# Minibinder design against aldehyde-activating protein

Target, aldehyde-activating protein from Phenylobacterium: MDVVSLPQTGGCYCGAIRYSLNAAPLLAYACHCHDCQTRSGSAFGLTVVVRSADVTVSGEPEVVRLANPSGLAIDHNMCPHCRLRVFAVNPKTADYMSLRAGTLDDASWVRPVAQTWVESAIPWAVIPGVRAVAPEDFDFVRLGREWAATAPRFEPA

Starting binder: NRNEELMRRLRELYRAFMRKFGKFMRLRRQGERNMKELKRQLRRLAQEILDVIEELDLPEDIKIFMMFMFFDMAGQSGGDDDDDDQ

Folding the sequences together gives this model.
């Protein structure tokens, strides 16, 4: 049983935007779709979903609103200096936000509960021991419960 | 019961949406530029999904979480400017 101390901290590459995560995340997942690969510049996007109330942000992100072909829009919160996206949120569901795991100062505890779009994965990057779930079968409520049952304990330092 | 029926409908809509979204991403990667009908279908399915979530007899914070996760899965792949054209 692993214990992760709170708060967990992170931010952009240059330090102009910083954050503190003050409670346990709701879930973490990996997405191998081509868009996540492109936007992250990596083999997959590794996302940590949190309640916005549990995150304290310092610095002033620049918001870039992008819509996908369905008309749904996401506000990408970017560092205005180094251009790294630190978190994403939709104003209509602002109680929640997505962090990029790679922006955490210590991401070693991040273990995705599932990985999706594996059909477009770079083959060597498919994550061993993590359940592959087709995008059409992704059940958020169930995965949130599975995360809570298998994640480390998060305790104040 | 009514929530069970709505959940079944939601799963069907979500599956339809994600299959078409996967098709959209694949075609865009192949260089297809004329995808107005597919985008229209995606937009309609997305709205139907949001409407069904709103109709569920569940706590409001759970419904907002379900909507957020749908946005997160579908929206992280944004960057397609909806405008344009003809």
């Amino acid at each position: 049983m692993d214990v992760v101390s709170l708060p967990q901290t992170g931010g952009c590459y240059c330090g102009a935007i910083r954050y503190s995560l003050n409670a346990a995340p709701l879930l973490a997942y990996a997405c191998h779709c081509h868009d996540c690969q492109t936007r992250s510049g990596s083999a997959f996007g590794l996302t940590v979903v949190v309640r916005s109330a549990d995150v304290t942000v310092s610095g002033e992100p620049e918001v870039v609103r992008l819509a996908n072909p369905s008309g749904l829009a996401i506000d990408h919160n970017m560092c205005p200096h180094c251009r790294l996206r630190v978190f994403a949120v939709n104003p209509k569901t602002a109680d929640y936000m997505s962090l990029r795991a790679g922006t955490l100062d210590d991401a070693s505890w991040v273990r995705p509960v599932a990985q999706t779009w594996v059909e477009s994965a770079i083959p060597w990057a498919v994550i061993p021991g993590v359940r592959a779930v087709a995008p059409e079968d992704f059940d958020f409520v169930r995965l949130g419960r599975e995360w809570a049952a298998t994640a480390p304990r998060f305790e104040p330092a | 019961n009514r929530n069970e029926e709505l959940m079944r409908r939601l799963r069907e809509l979500y599956r339809a949406f994600m299959r078409k979204f996967g098709k959209f991403m694949r075609l865009r990667r192949q260089g297809e530029r004329n995808m107005k009908e597919l985008k229209r279908q995606l937009r309609r399915l997305a709205q139907e999904i949001l409407d069904v979530i709103e109709e569920l007899d569940l706590p409001e914070d759970i419904k907002i979480f379900m909507m957020f996760m749908f946005f997160d899965m579908a929206g992280q792949s944004g960057g397609d400017d909806d405008d344009d054209d003809q």

All structures and binding outcomes here are computed predictions, not measurements.

## Helix 1 and the middle of helix 3

The first design makes the binder mutations Phe17Ile/Arg29Lys. Phe17 rests on target Ser70, and Arg29 hydrogen-bonds to target His34. Predicted binding is weaker, so the starting binder remains the current lead. Ile17 finds no lasting contact and Lys29 only grazes His34, suggesting that the shorter side chains fall short of their partners.

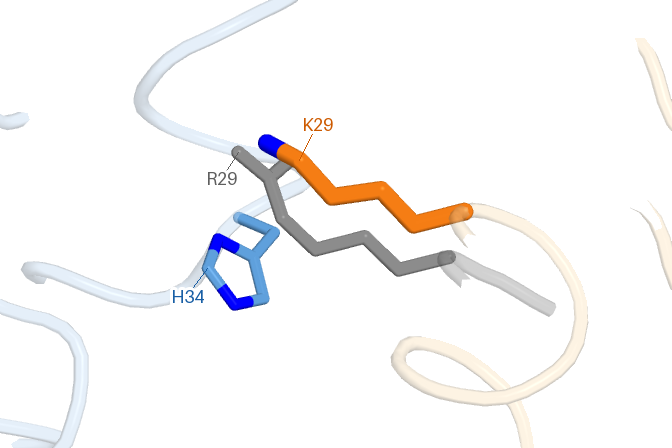
Arg29Lys beside target His34, with the old side chain in gray, the new one in orange and the target in blue. The close-ups each come from a single predicted structure, whose polar contacts are dashed; the description keeps to bonds found in a majority of the models.

Met66Glu/Phe68Trp changes a methionine that brushes target Phe140 and Val141, and a ring seated among target Val49, Thr93, Tyr96 and Met97. The design ranks far lower and is dropped. Trp68 keeps those partners, reaches Phe140 and hydrogen-bonds to the Tyr96 backbone, but binder Tyr14 and Met69 lose contacts. The larger ring may displace its neighbours, or Glu66 may be unwelcome near an acidic stretch of the target.

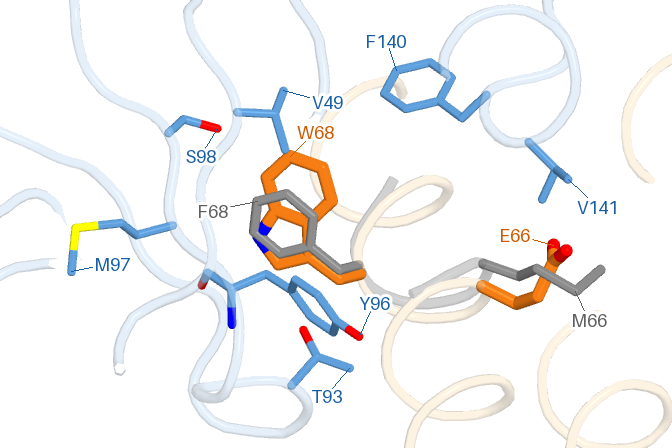
Met66Glu/Phe68Trp with target Val49, Thr93, Tyr96, Met97, Phe140 and Val141.

In Tyr14Phe/Met69Asn, the original tyrosine touches target Glu136 and Phe140, and the methionine touches target Leu27, Val49 and Phe140. The pair comes out ahead in the prediction and becomes the current lead. Phe14 retains Glu136, while Asn69 hydrogen-bonds to the backbone of target Phe138 and Phe140. Satisfying those backbone groups plausibly outweighs the lost hydrophobic packing, though neither mutation is tested alone.

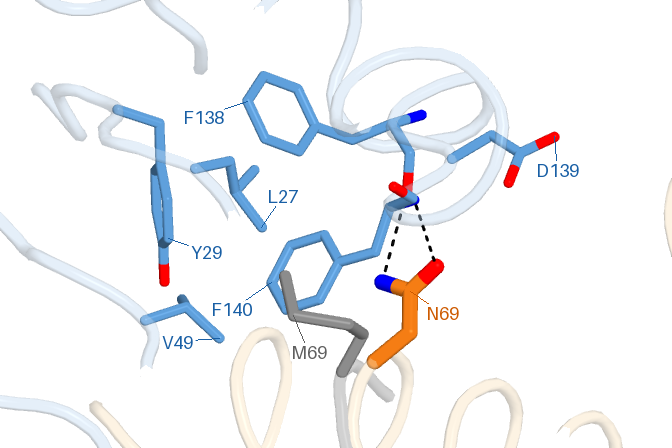
Met69Asn among target Leu27, Val49, Phe138 and Phe140.

## Helix 3 and the contacts flanking it

Next comes Ile64Thr/Phe71Tyr/Gly78Glu. Ile64 lies against target Thr93 and Tyr96, Phe71 meets target Leu72, Asn90, Lys92 and Thr93, and Gly78 skims the surface around target Leu66. The ranking hardly moves, and the lead stays. Thr64 and Tyr71 keep the same partners and Glu78 settles against Leu66, so these sites appear to tolerate added polarity.

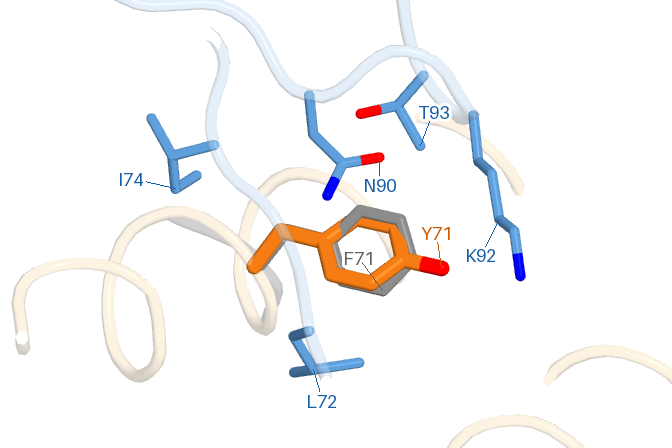
Phe71Tyr with target Leu72, Asn90, Lys92 and Thr93.

Phe65Leu/Gln76Glu replaces a ring touching target Leu26, Tyr96, Phe140 and Val141, and a glutamine contacting target Tyr29, Cys36 and Arg39. The pair is predicted to be harmless, but is not adopted. Leu65 holds only Tyr96 and Phe140, while Glu76 forms salt bridges with target Arg85 and Arg100. Loss and gain may cancel.

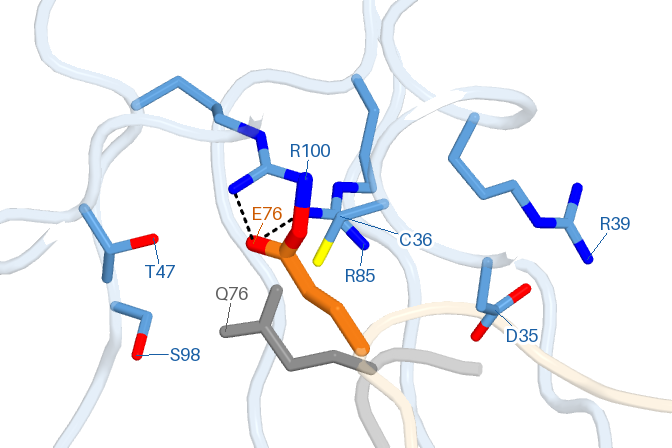
Gln76Glu near target Cys36, Arg39, Arg85 and Arg100.

Arg29Glu/Phe71Tyr alters the arginine bonded to target His34 and the ring beside target Leu72 and Asn90. Predicted binding is about the same, leaving the lead in place. Glu29 still touches His34 without the hydrogen bonds, which suggests they are dispensable, and Tyr71 keeps most of the old ring's contacts.

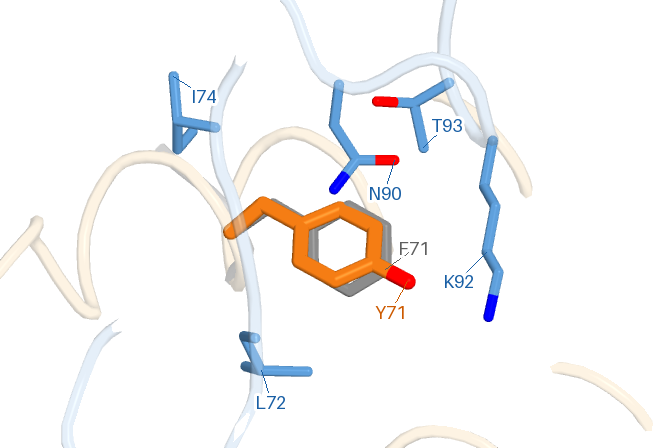
Phe71Tyr beside target Leu72, Ile74, Asn90 and Thr93.

Met25Tyr/Arg43Gln/Gly75Trp spans all three helices. Met25 sits against target Cys33, Asp35 and Trp117, Arg43 touches target Ser70, and Gly75 grazes target Asn68 and Ile74. This design ranks lower and is set aside. Trp75 reaches target Ile74, His76 and Arg85, and Gln43 keeps Ser70, but Tyr25 retains only Asp35. The cost may lie in losing the methionine's nonpolar contacts or in crowding at position 75.

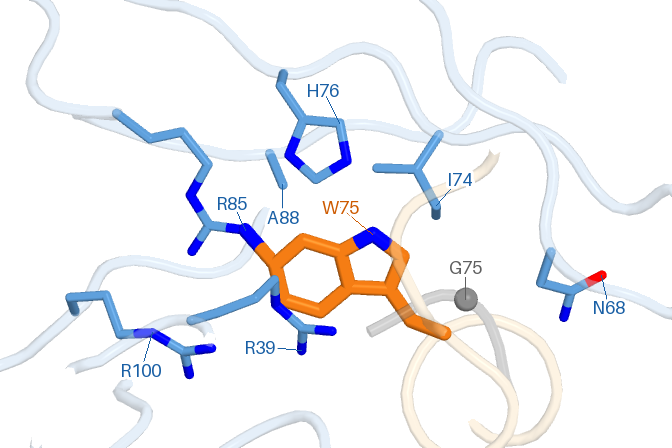
Gly75Trp with target Asn68, Ile74, His76 and Arg85.

In Arg29Glu/Met66Arg/Phe71Ile, Arg29 starts out bonded to target His34, Met66 has no stable partner, and Phe71 spans target Leu72, Asn90, Lys92 and Thr93. Predicted binding is stronger, and all three mutations join the current lead. Glu29 stays against His34, Arg66 leans on target Val141, and Ile71 keeps only Asn90, while binder Met73 gains target Phe140. Arginine may suit the acidic target segment nearby, and a smaller residue 71 may let the helix settle, but their contributions cannot be separated.

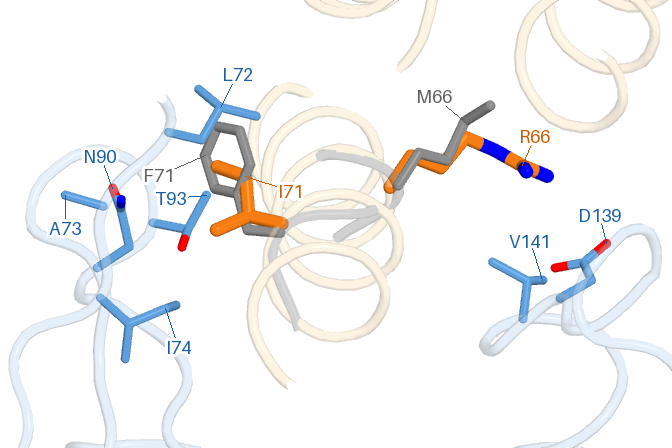
Met66Arg/Phe71Ile with target Leu72, Asn90, Thr93, Asp139 and Val141.

## Around the end of helix 3 and the tail

Arg44Glu/Gln76Arg changes an arginine with no lasting target contact and a glutamine that now only brushes target Asp35. The design comes out level in the prediction and is not kept. Arg76 hydrogen-bonds to target Tyr29 and, through its backbone, Arg39, and lies against target Cys31, Cys33 and Cys36. These added contacts do not explain the flat result.

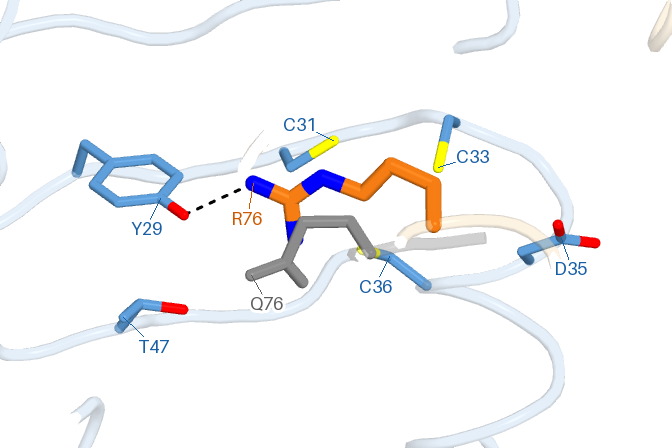
Gln76Arg among target Tyr29, Cys31, Cys33, Asp35 and Cys36.

Phe70Trp/Gly75Phe/Gln76Phe enlarges three residues: Phe70 rests on target Leu72, Gly75 skims target Asn68 and Ile74, and Gln76 skims target Asp35. The combination is predicted to be harmful, so the lead stands. Trp70 keeps Leu72, Phe75 meets target Ile74 and His76, and Phe76 meets target Asp35, Asn68 and Pro69. Bulky rings may fit this partly polar surface poorly despite touching more of it.

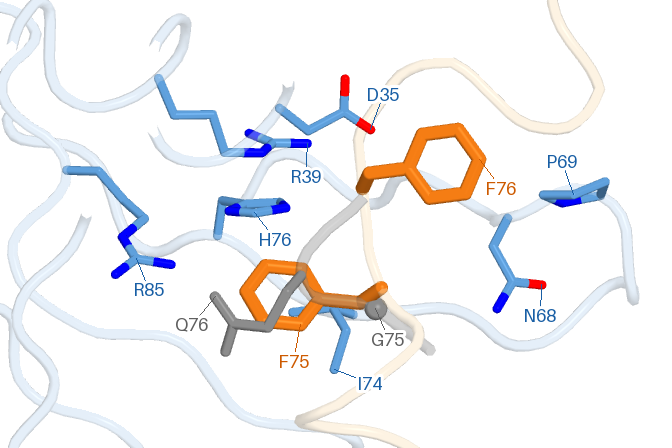
Gly75Phe/Gln76Phe near target Asp35, Asn68, Pro69, Ile74 and His76, with the old binder overlaid on the new pose.

Phe24Tyr/Ser77Ala/Gly78Leu involves a ring on target Pro69, a serine glancing off target Asp35 and Asn68, and an unengaged glycine. Predicted binding is essentially unchanged, as is the lead. Tyr24 keeps Pro69, Ala77 stays loosely placed, and Leu78 touches target Leu66 while its backbone hydrogen-bonds to Asp35. The tail may be too mobile for such contacts to matter.

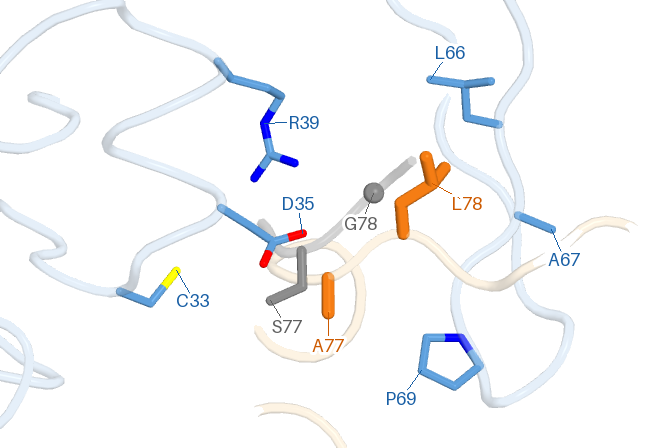
Ser77Ala/Gly78Leu with target Asp35, Leu66, Ala67 and Pro69.

## Helix 2 and the body of helix 3

Leu42Ile/Phe70Arg swaps the leucine against target Pro69 and Ser70 and the ring covering target Leu72. It falls far behind in the prediction and is discarded. Ile42 keeps both partners, whereas Arg70 has no stable hold on the target. Trading a hydrophobic contact for a charge is the likelier cause, although the branched isoleucine could also disturb helix 2.

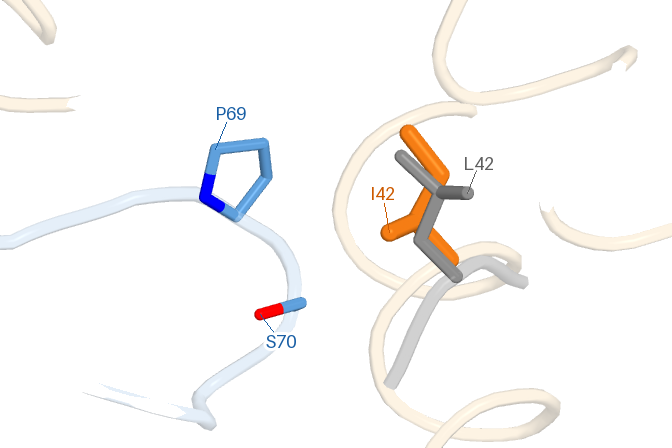
Leu42Ile beside target Pro69 and Ser70.

In Asp61Ser/Phe65Ser, the aspartate has a backbone hydrogen bond to target Tyr96, and the ring contacts target Leu26, Tyr96, Phe140 and Val141. The design ranks lower and is not carried forward. Ser61 loses the bond and Ser65 reaches only Tyr96. Since leucine at 65 is tolerated in an earlier design, serine is probably too small and polar for this patch.

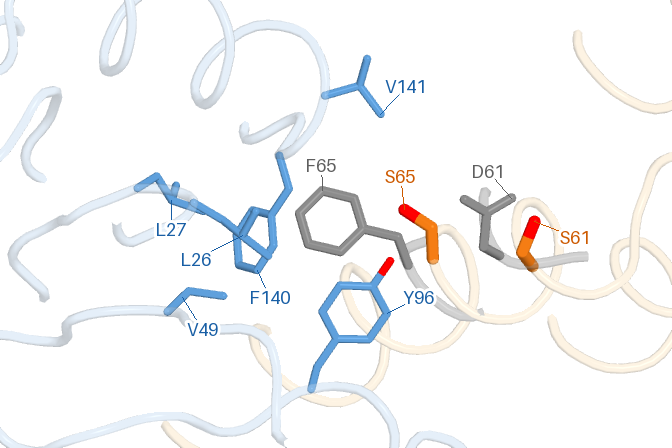
Asp61Ser/Phe65Ser with target Leu26, Tyr96, Phe140 and Val141.

Ala46Ile/Phe65Pro/Met73Ile changes that same ring, an alanine just reaching target Ser70 and Leu72, and a methionine against target Pro135, Phe138 and Phe140. Predicted binding is much weaker, and the lead is retained. Ile46 engages Ser70 and Leu72, but Pro65 and Ile73 exchange their old partners for target Thr93 and Trp117, respectively. Proline likely distorts helix 3, which would fit the contacts lost by binder Ile64 and Phe68, though the other mutations may contribute.

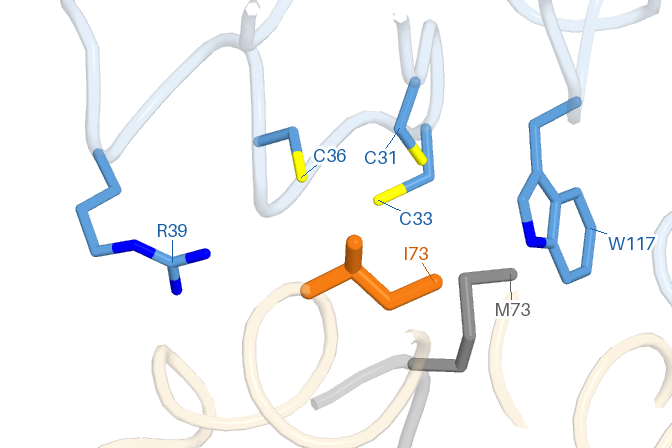
Met73Ile near target Cys31, Cys33, Cys36 and Trp117, with the old binder overlaid on the new pose.

Asp61Glu/Asn69Arg lengthens the aspartate bonded to target Tyr96 and the asparagine bridging the backbone of target Phe138 and Phe140. The pair ranks far lower and is rejected. Glu61 trades its bond for a salt bridge with target Arg51, Arg69 keeps the Phe138 bond but loses the one to Phe140, and binder Phe65 leaves target Leu26. Arginine may be too long for a site that accommodates a compact amide, although Glu61 could share the blame.

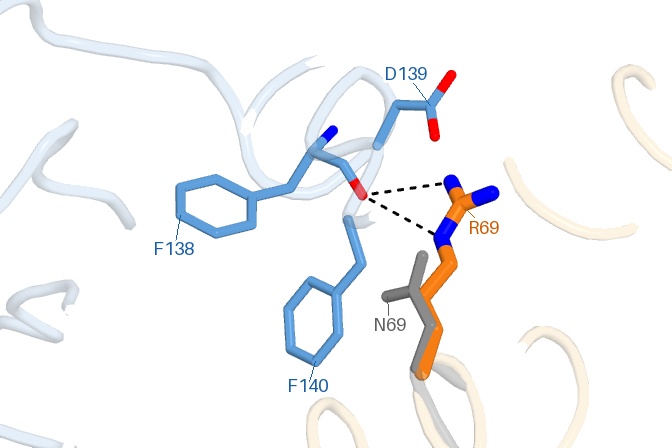
Asn69Arg with target Phe138, Asp139 and Phe140.

## The interface as a whole

The best design carries Tyr14Phe/Arg29Glu/Met66Arg/Met69Asn/Phe71Ile. It ranks higher than the starting binder, and its interface is modelled with confidence.

Final binder: NRNEELMRRLRELFRAFMRKFGKFMRLREQGERNMKELKRQLRRLAQEILDVIEELDLPEDIKIFRMFNFIDMAGQSGGDDDDDDQ

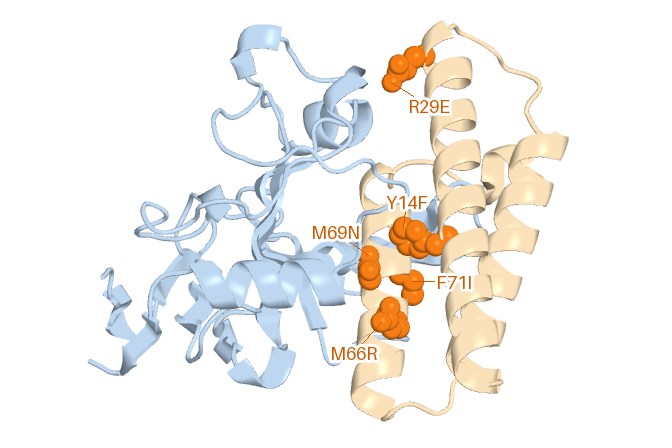
The final complex, with the target in pale blue, the binder in pale orange and the side chains that differ from the start as orange spheres.

The predictions favor an interface carried by binder helix 3. Hydrophobic residues at 65 and 68 cover the patch around target Tyr96 and Phe140, Phe70 covers target Leu72, and Met73 meets target Pro135, Phe138 and Phe140. Short polar side chains sit among them: Asn69 bonds to the target backbone, and Asp72, never varied, bonds to target Tyr29 and Ser98. Binder Arg66 and Ile71 are favored together with Glu29. On helix 1, the better designs retain Phe17 against target Ser70 and Met25 against target Cys33 and Trp117.

Because every design combines mutations, the cautions are inferences. The predictions disfavor serine or proline at binder position 65, arginine at 69 or 70, Glu66 paired with Trp68, and combinations placing a large aromatic residue at 75. Extra contacts from positions 76 to 78 bring no predicted gain, so a good fit along the middle of helix 3 appears to matter more than covering additional surface.